Designing a Helical Binder against an Arginine- and Tryptophan-Bearing Surface

A binder for this target has to solve a mixed chemical problem. The site offers the broad aromatic face of Trp30, the greasy side chain of Met54, and the smaller Asn27, His29 and Cys55. Around them stand three positive residues, Arg31, Arg53 and Arg97, with Asp93 as a lone acid. A good partner must cover the greasy parts without leaving the charges badly matched. Which binder positions do which job?

The target is a probable zinc-binding domain-containing protein from Alteromonadaceae, and the chain shown may be one domain of it. The binder is an 88-residue minibinder. Structures and binding changes alike are computed by a model from predicted interfaces; nothing here is measured, and real binding remains unknown.

Target sequence: MEYVNHPKYGNVPLASDEEHSLEEITNAHWRYSSLQFFPQTAIKADTSLQNFRMCPRRIYVDIEETCSVCSRLFIFFAREQQYWFEHLKFYVDSHCRECFECRQVSKRTKSMQANYQRLRETADRTPVQDAELEDIALALYQLGIIKDEKLLRAGK

Starting binder, the first parent: SLEAVVRAVARRLRKHVDDYSPQYLEDIARFLLRQALGPEAADASDIEAAVRRLSDVPPELAGAASEPVPFRRPGQRVLVLFLRVRRR

The predicted pose of the binder on its target:
């Protein structure tokens, strides 16, 4: 079984030095009963650091998932969950649906879309700014986000 | 009792019925029921019986969905309708 690589956590389940029963894990978060996970990777969460409404996530565990974009298998690592929910304070019911590679493409795409919009809203663009706008528009067109060829030109 | 546990879980879920998909609401209900029933009562048949009781709402709620939504289980649609009606 081949998993999409994560540059920080790798491409195989990361066994922990903690012992948690399957019952403990399935009682740790409501989503786990419907997921494929690796019990030997479980780590205890610090729920005092979490952002939640009804239920904290009491244990993190490496979760096997299918990327919603590329359909490859990947792991949502317990250590990544710890970072998301204890440090970044993402809502604990959040779930990772895209592999690292597709998440990076999405992040770059959002950045390009923001720059595209900023340049389009710029009055009296310089020739350098027009060239930037056209470069970004072409990249977005090649990605299928812009479908109208008229938008490839830096019209004012 | 089972009835009291079911009503407590329903009360708690009602506050968040619009925050989650129907599939997730059923999964959350199973989770909360398992927590509330404890290890001494928590075999799979007790949990399924409790979920089924959450799904046994008045027939008027079941009829409010004129067409089957593509829920994964029969109880998901009824649970969502039950929670939404009780909220009002």
């Amino acid at each position: 079984m081949e998993y999409v690589n994560h540059p920080k956590y790798g491409n195989v389940p990361l066994a922990s030095d903690e012992e948690h029963s399957l019952e403990e894990i399935t009682n740790a978060h409501w989503r786990y009963s419907s997921l494929q996970f690796f019990p030997q990777t479980a780590i205890k969460a610090d729920t005092s650091l979490q952002n939640f409404r009804m239920c904290p996530r009491r244990i993190y565990v490496d979760i096997e998932e299918t990327c919603s974009v590329c359909s490859r298998l990947f792991i949502f690592f317990a250590r990544e969950q710890q970072y998301w929910f204890e440090h970044l304070k993402f809502y604990v019911d959040s779930h990772c649906r895209e592999c690292f590679e597709c998440r990076q493409v999405s992040k770059r795409t959002k950045s390009m879309q923001a720059n595209y919009q900023r340049l389009r809203e710029t009055a009296d663009r310089t020739p350098v700014q027009d060239a930037e706008l056209e470069d970004i528009a072409l990249a977005l067109y090649q990605l299928g986000i812009i479908k109208d060829e008229k938008l490839l030109r830096a019209g004012k | 009792s089972l009835e009291a546990v079911v009503r407590a879980v329903a009360r708690r879920l009602r506050k968040h019925v619009d925050d989650y998909s129907p599939q997730y609401l059923e999964d959350i209900a199973r989770f909360l029921l398992r927590q509330a029933l404890g290890p001494e009562a928590a075999d799979a048949s007790d949990i399924e019986a409790a979920v089924r009781r959450l799904s046994d709402v008045p027939p008027e709620l079941a009829g409010a969905a004129s067409e089957p939504v593509p829920f994964r289980r029969p109880g998901q649609r009824v649970l969502v309708l039950f929670l939404r009606v009780r909220r009002r």

The model does not settle on a reliable placement for this starting binder, so its contacts cannot be read at the outset. Each design below is compared with the parent of the moment.

Design 1. D19E probably makes no difference to binding, so the parent stays. Residue 19 of the binder sits near the end of its first helix. Neither the Asp19 nor the Glu19 version is placed reliably, so no contact can be compared. The mutation keeps the negative charge and lengthens the side chain slightly, a small change that may explain the small effect.

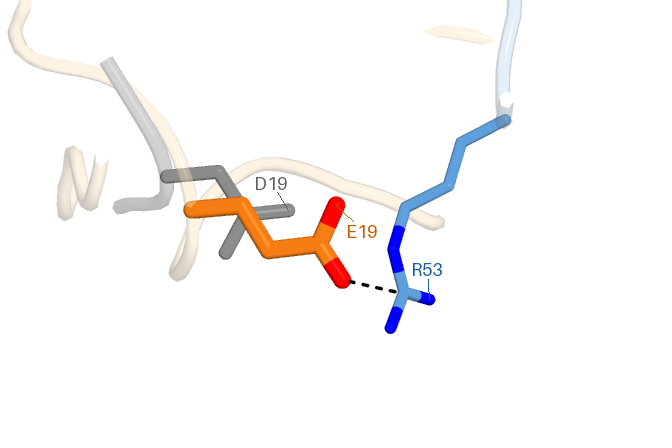
Close-up of D19E, with the old side chain in gray, the new one in orange and the target's Arg53 in blue. Dashes in these pictures mark polar contacts in a single prediction; some don't hold up in repeat predictions, and the text doesn't count them.

Design 2. With F31I in place, the binder plausibly binds the target worse, and the parent is kept. Binder residue 31 lies in the second helix. The mutation replaces a flat aromatic ring with a smaller, branched aliphatic side chain. Neither version has a dependable pose, but losing the ring is a reasonable suspect.

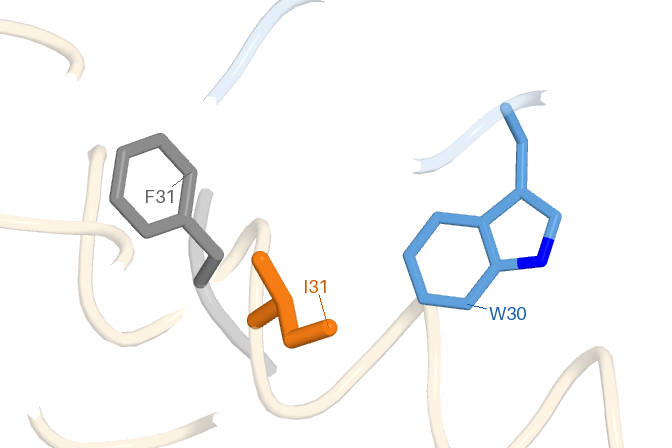
Close-up of F31I, with the old binder laid onto the new pose and the target's Trp30 shown.

Design 3. As a variant of the parent, F31W is predicted to be an equally effective binder of the target, and the parent is retained. The same helix position now carries a larger aromatic side chain. The interface is still not resolved with confidence on either side of the change. Keeping aromatic character may be what spares this design.

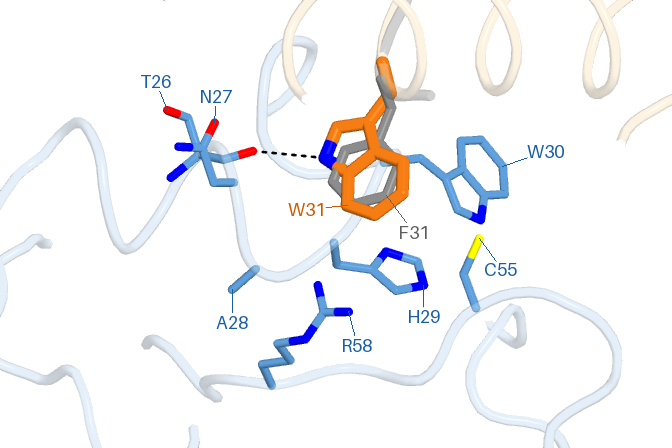
Close-up of F31W, with the target's Thr26, Asn27, Ala28, His29, Trp30, Cys55 and Arg58 shown.

Design 4. R72S has a neutral predicted influence on binding to the target, so the parent does not change. Binder residue 72 is in a loop, and the mutation trades a long, positive side chain for a short, polar one. No trustworthy contact is seen for Arg72 or Ser72, so the model gives no sign that this loop position matters.

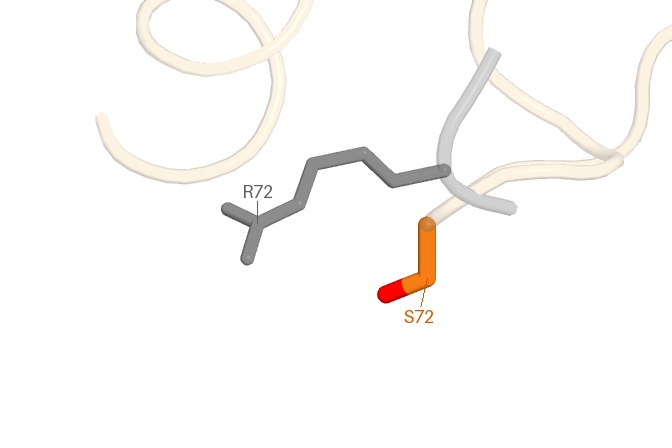
Close-up of R72S, with the old binder laid onto the new pose and no target residue close enough to be drawn.

Design 5. In terms of predicted binding, D27Y is a step backward from the parent, which remains in place. Binder residue 27 is in the second helix. The mutation removes a negative charge and adds a bulky aromatic ring. Because neither pose is reliable, the contacts cannot say whether the lost charge or the added bulk is to blame.

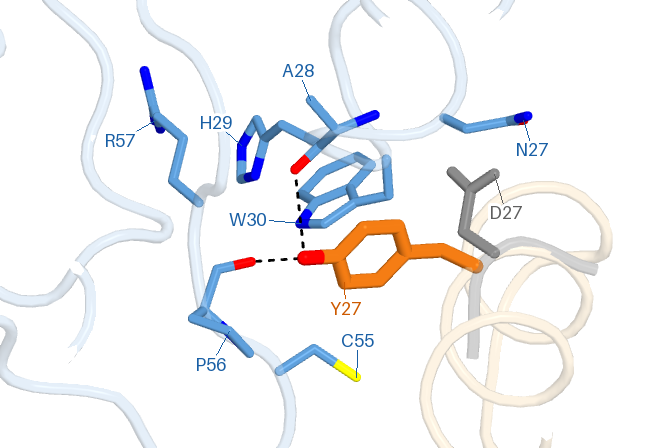
Close-up of D27Y, with the old binder laid onto the new pose and the target's Asn27, Ala28, His29, Trp30, Cys55, Pro56 and Arg57 shown.

Design 6. With R34T, the binder is predicted to hold the target less firmly, and the parent stands. Binder residue 34 is farther along the second helix. A long, positively charged side chain gives way to a short, neutral one. No reliable contact is available before or after, so the cause of the loss stays open.

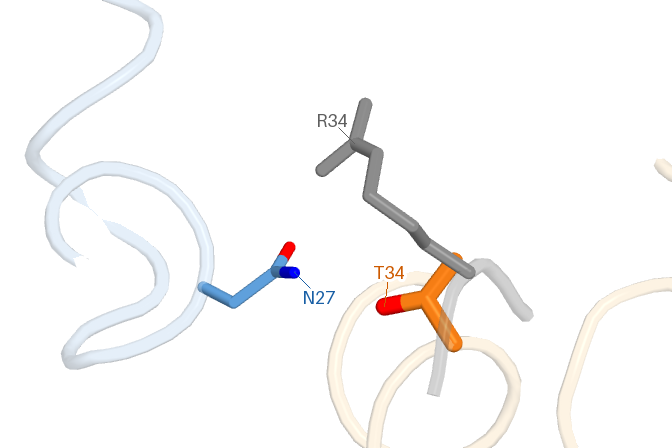
Close-up of R34T, with the target's Asn27 shown.

Design 7. Y24W probably makes no difference to binding, and the parent carries on. Binder residue 24 is in the second helix. Tyr24 has no dependable contact in the parent, whereas Trp24 is modelled resting against the target's Trp30. One aromatic side chain replaces another here, so the chemistry offered to the site may have changed too little to matter.

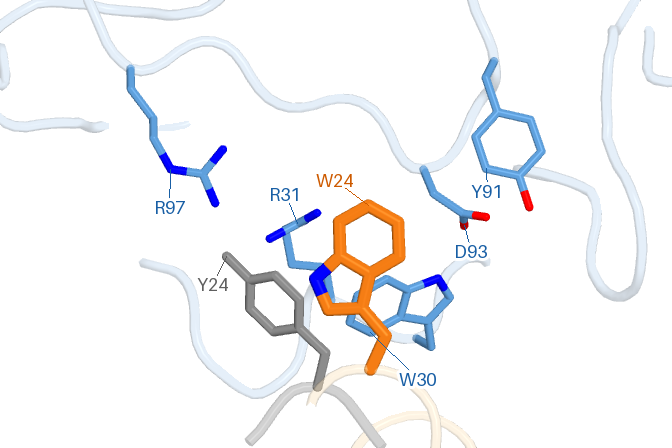
Close-up of Y24W, with the target's Trp30, Arg31, Tyr91, Asp93 and Arg97 shown.

Design 8. With D19S in place, the binder plausibly binds the target about as well as before, so the parent is unchanged. This returns to the end of the first helix, now swapping the acid for a small, neutral, polar side chain. Neither pose is reliable. Since binding is predicted to hold steady without the charge, an acid at position 19 does not appear essential in this parent.

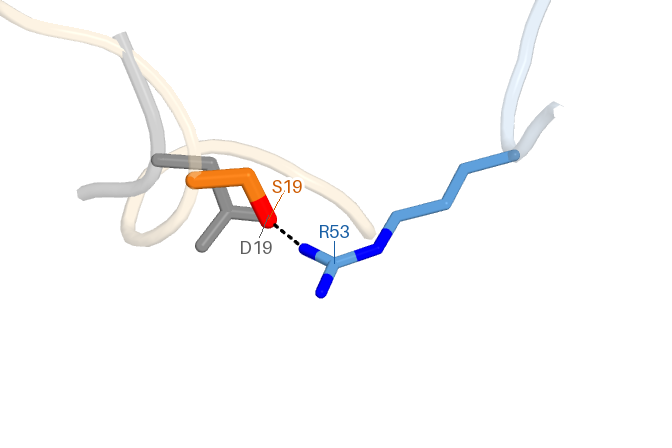
Close-up of D19S, with the target's Arg53 shown.

Design 9. As a variant of the parent, Y24E is predicted to be a stronger binder of the target, and it becomes the new parent. Tyr24 had no dependable contact. Glu24 is modelled lying against Trp30 while forming salt bridges with the target's Arg31 and Arg97. A negative side chain between two positive ones is a plausible reason for the gain, and one that the aromatic Trp24 could not supply.

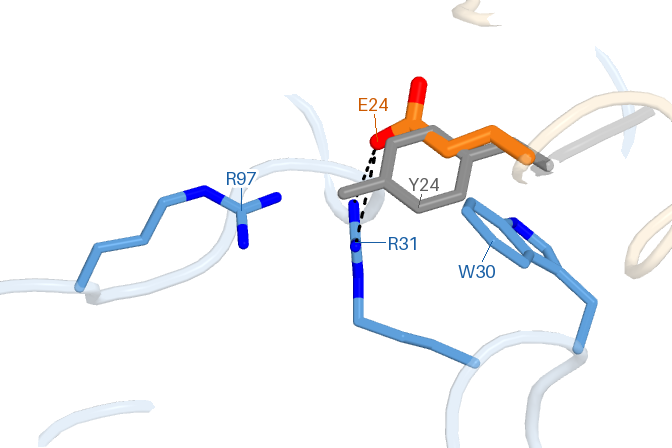
Close-up of Y24E, with the target's Trp30, Arg31 and Arg97 shown.

Design 10. D19K is predicted to favor binding to the target, and it is carried forward on top of Y24E. In this parent, Asp19 forms a salt bridge with the target's Arg53. Lys19 gives that up and instead lies along Arg53, placing two positive charges near each other. That local trade should be unfavorable, so these contacts do not explain the gain. The binder also settles into a different pose, which may matter more than the single contact.

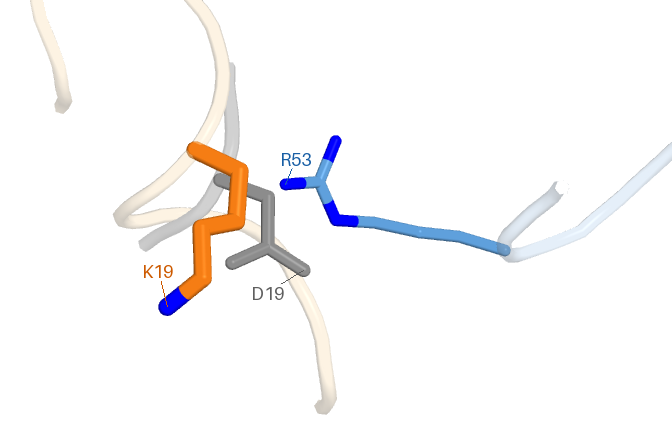
Close-up of D19K, with the target's Arg53 shown.

Design 11. In terms of predicted binding, A50S is an improvement over the parent, and it too is carried forward. Binder residue 50, modelled in a strand, has no lasting contact with the target as either Ala or Ser. The mutation adds only a small polar group. The pose shifts again, but nothing at position 50 itself accounts for the better result.

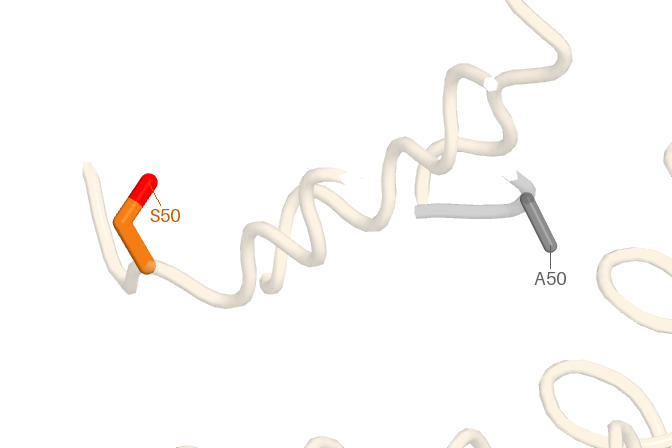
Close-up of A50S, with the old binder laid onto the new pose and no target residue close enough to be drawn.

Design 12. With F31I, now tried in the new parent, the binder is predicted to hold the target far less firmly, and the parent is kept. Here Phe31 can be seen at work, nestled among the target's Asn27, His29, Trp30 and Cys55. With Ile31, the model no longer finds a reliable placement. An aliphatic side chain probably cannot replace the ring's broad contact.

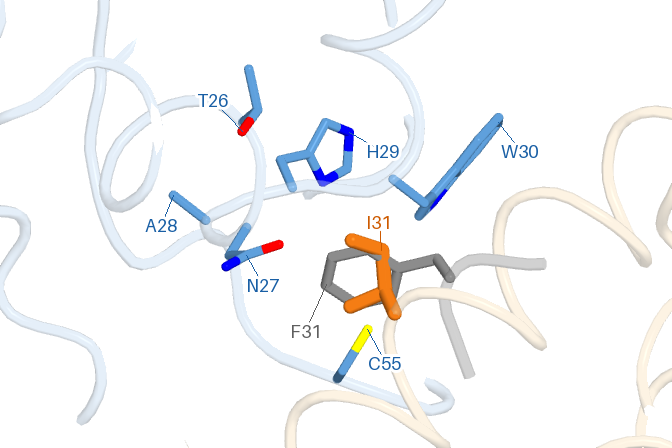
Close-up of F31I in the later parent, with the target's Thr26, Asn27, Ala28, His29, Trp30 and Cys55 shown.

Design 13. F31N probably impairs binding, and by a large margin, so the parent stays. Asn31 forms a hydrogen bond to the backbone of the target's Asn27 and still touches Trp30, but it loses Phe31's contacts with His29 and Cys55. Elsewhere, binder Leu32 reaches Cys55 and binder Arg34 pairs with the target's Glu23, while Glu24 loses its salt bridge with Arg97. A small polar side chain likely cannot make up for the lost aromatic surface.

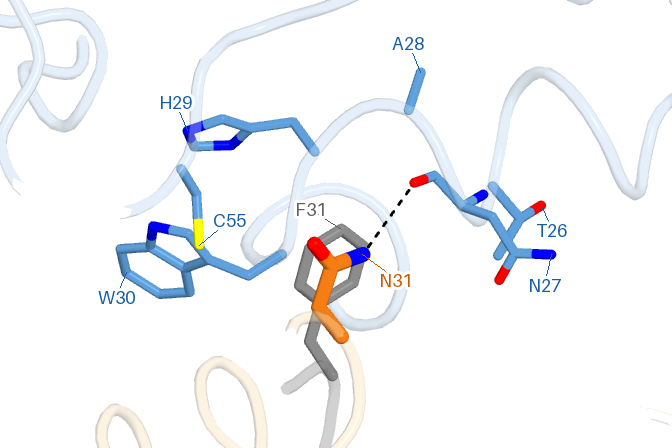
Close-up of F31N, with the target's Thr26, Asn27, Ala28, His29, Trp30 and Cys55 shown.

Design 14. With F31Y in place, the binder plausibly binds the target about equally well, and the parent is not replaced. Tyr31 keeps all of Phe31's contacts, with Asn27, His29, Trp30 and Cys55. It adds hydrogen bonds to the backbone of Asn27 and to the target's Arg58. The retained ring fits the steady result, while the extra polar contacts bring no predicted gain.

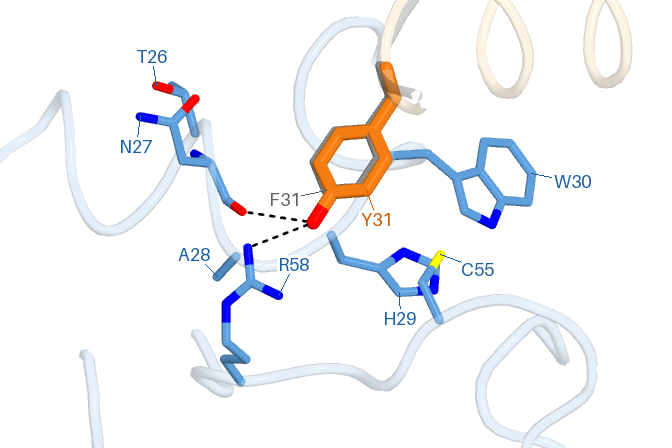
Close-up of F31Y, with the target's Thr26, Asn27, Ala28, His29, Trp30, Cys55 and Arg58 shown.

Design 15. As a variant of the parent, P39L is predicted to be an equally effective binder of the target, so the parent stands. Binder residue 39 is in the third helix. Pro39 has no lasting target contact, whereas Leu39 rests against the target's Glu23. A greasy side chain gains little from a charged neighbor, which may be why the new contact does not help.

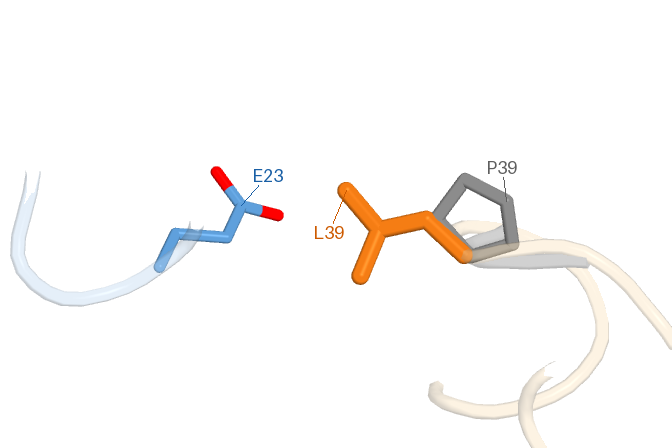
Close-up of P39L, with the target's Glu23 shown.

The overall best is therefore the parent carrying D19K/Y24E/A50S. It is predicted to bind far better than the starting binder, and its modelled interface is now confident.

Final binder: SLEAVVRAVARRLRKHVDKYSPQELEDIARFLLRQALGPEAADASDIEASVRRLSDVPPELAGAASEPVPFRRPGQRVLVLFLRVRRR

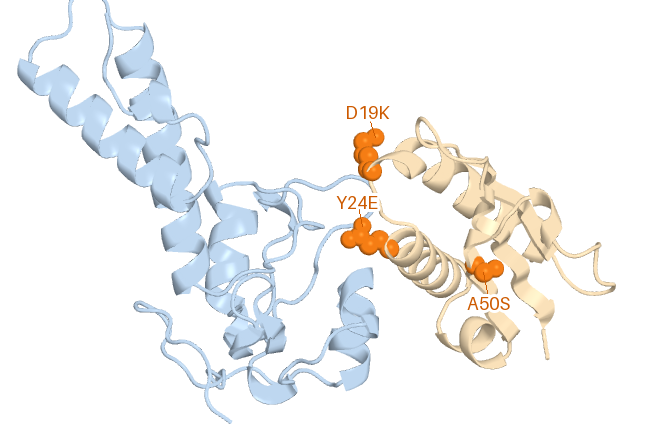
The whole final complex, with the target in pale blue, the binder in pale orange and the side chains that differ from the start as orange spheres.

What does this target want from a binder? The predictions favor a second helix that covers Trp30. Position 31 is the clearest case: it wants an aromatic side chain. Phe and Tyr serve equally well in the later parent, and Trp matched Phe in the starting one. Ile and Asn are best avoided. Position 24 favors an acid, with Glu reaching both Arg31 and Arg97; Tyr and Trp did less well there. Asp27 and Ile28 also lie against Trp30. Keeping Asp27 is favored over Tyr, though the reason is unresolved, and Ile28 was never varied.

The first helix covers the other side of the site. Leu13 and His16 meet Met54, as does Tyr20 just beyond the helix, which also hydrogen-bonds to Asp93. Arg12 hydrogen-bonds to the backbone of Met54. These positions look useful but were not tested. At position 19, Lys is favored once Glu24 is present, yet it sits close to Arg53, so this is no general case for placing positive charge there.

Some lessons lie outside the visible contacts. Arg34 is better kept than changed to Thr, and Ser50 helps in the model for no clear reason. Extra contacts alone, as with Tyr31 or Leu39, are not expected to improve binding. The predictions favor an aromatic anchor at 31 and an acid at 24 first, with changes elsewhere judged case by case.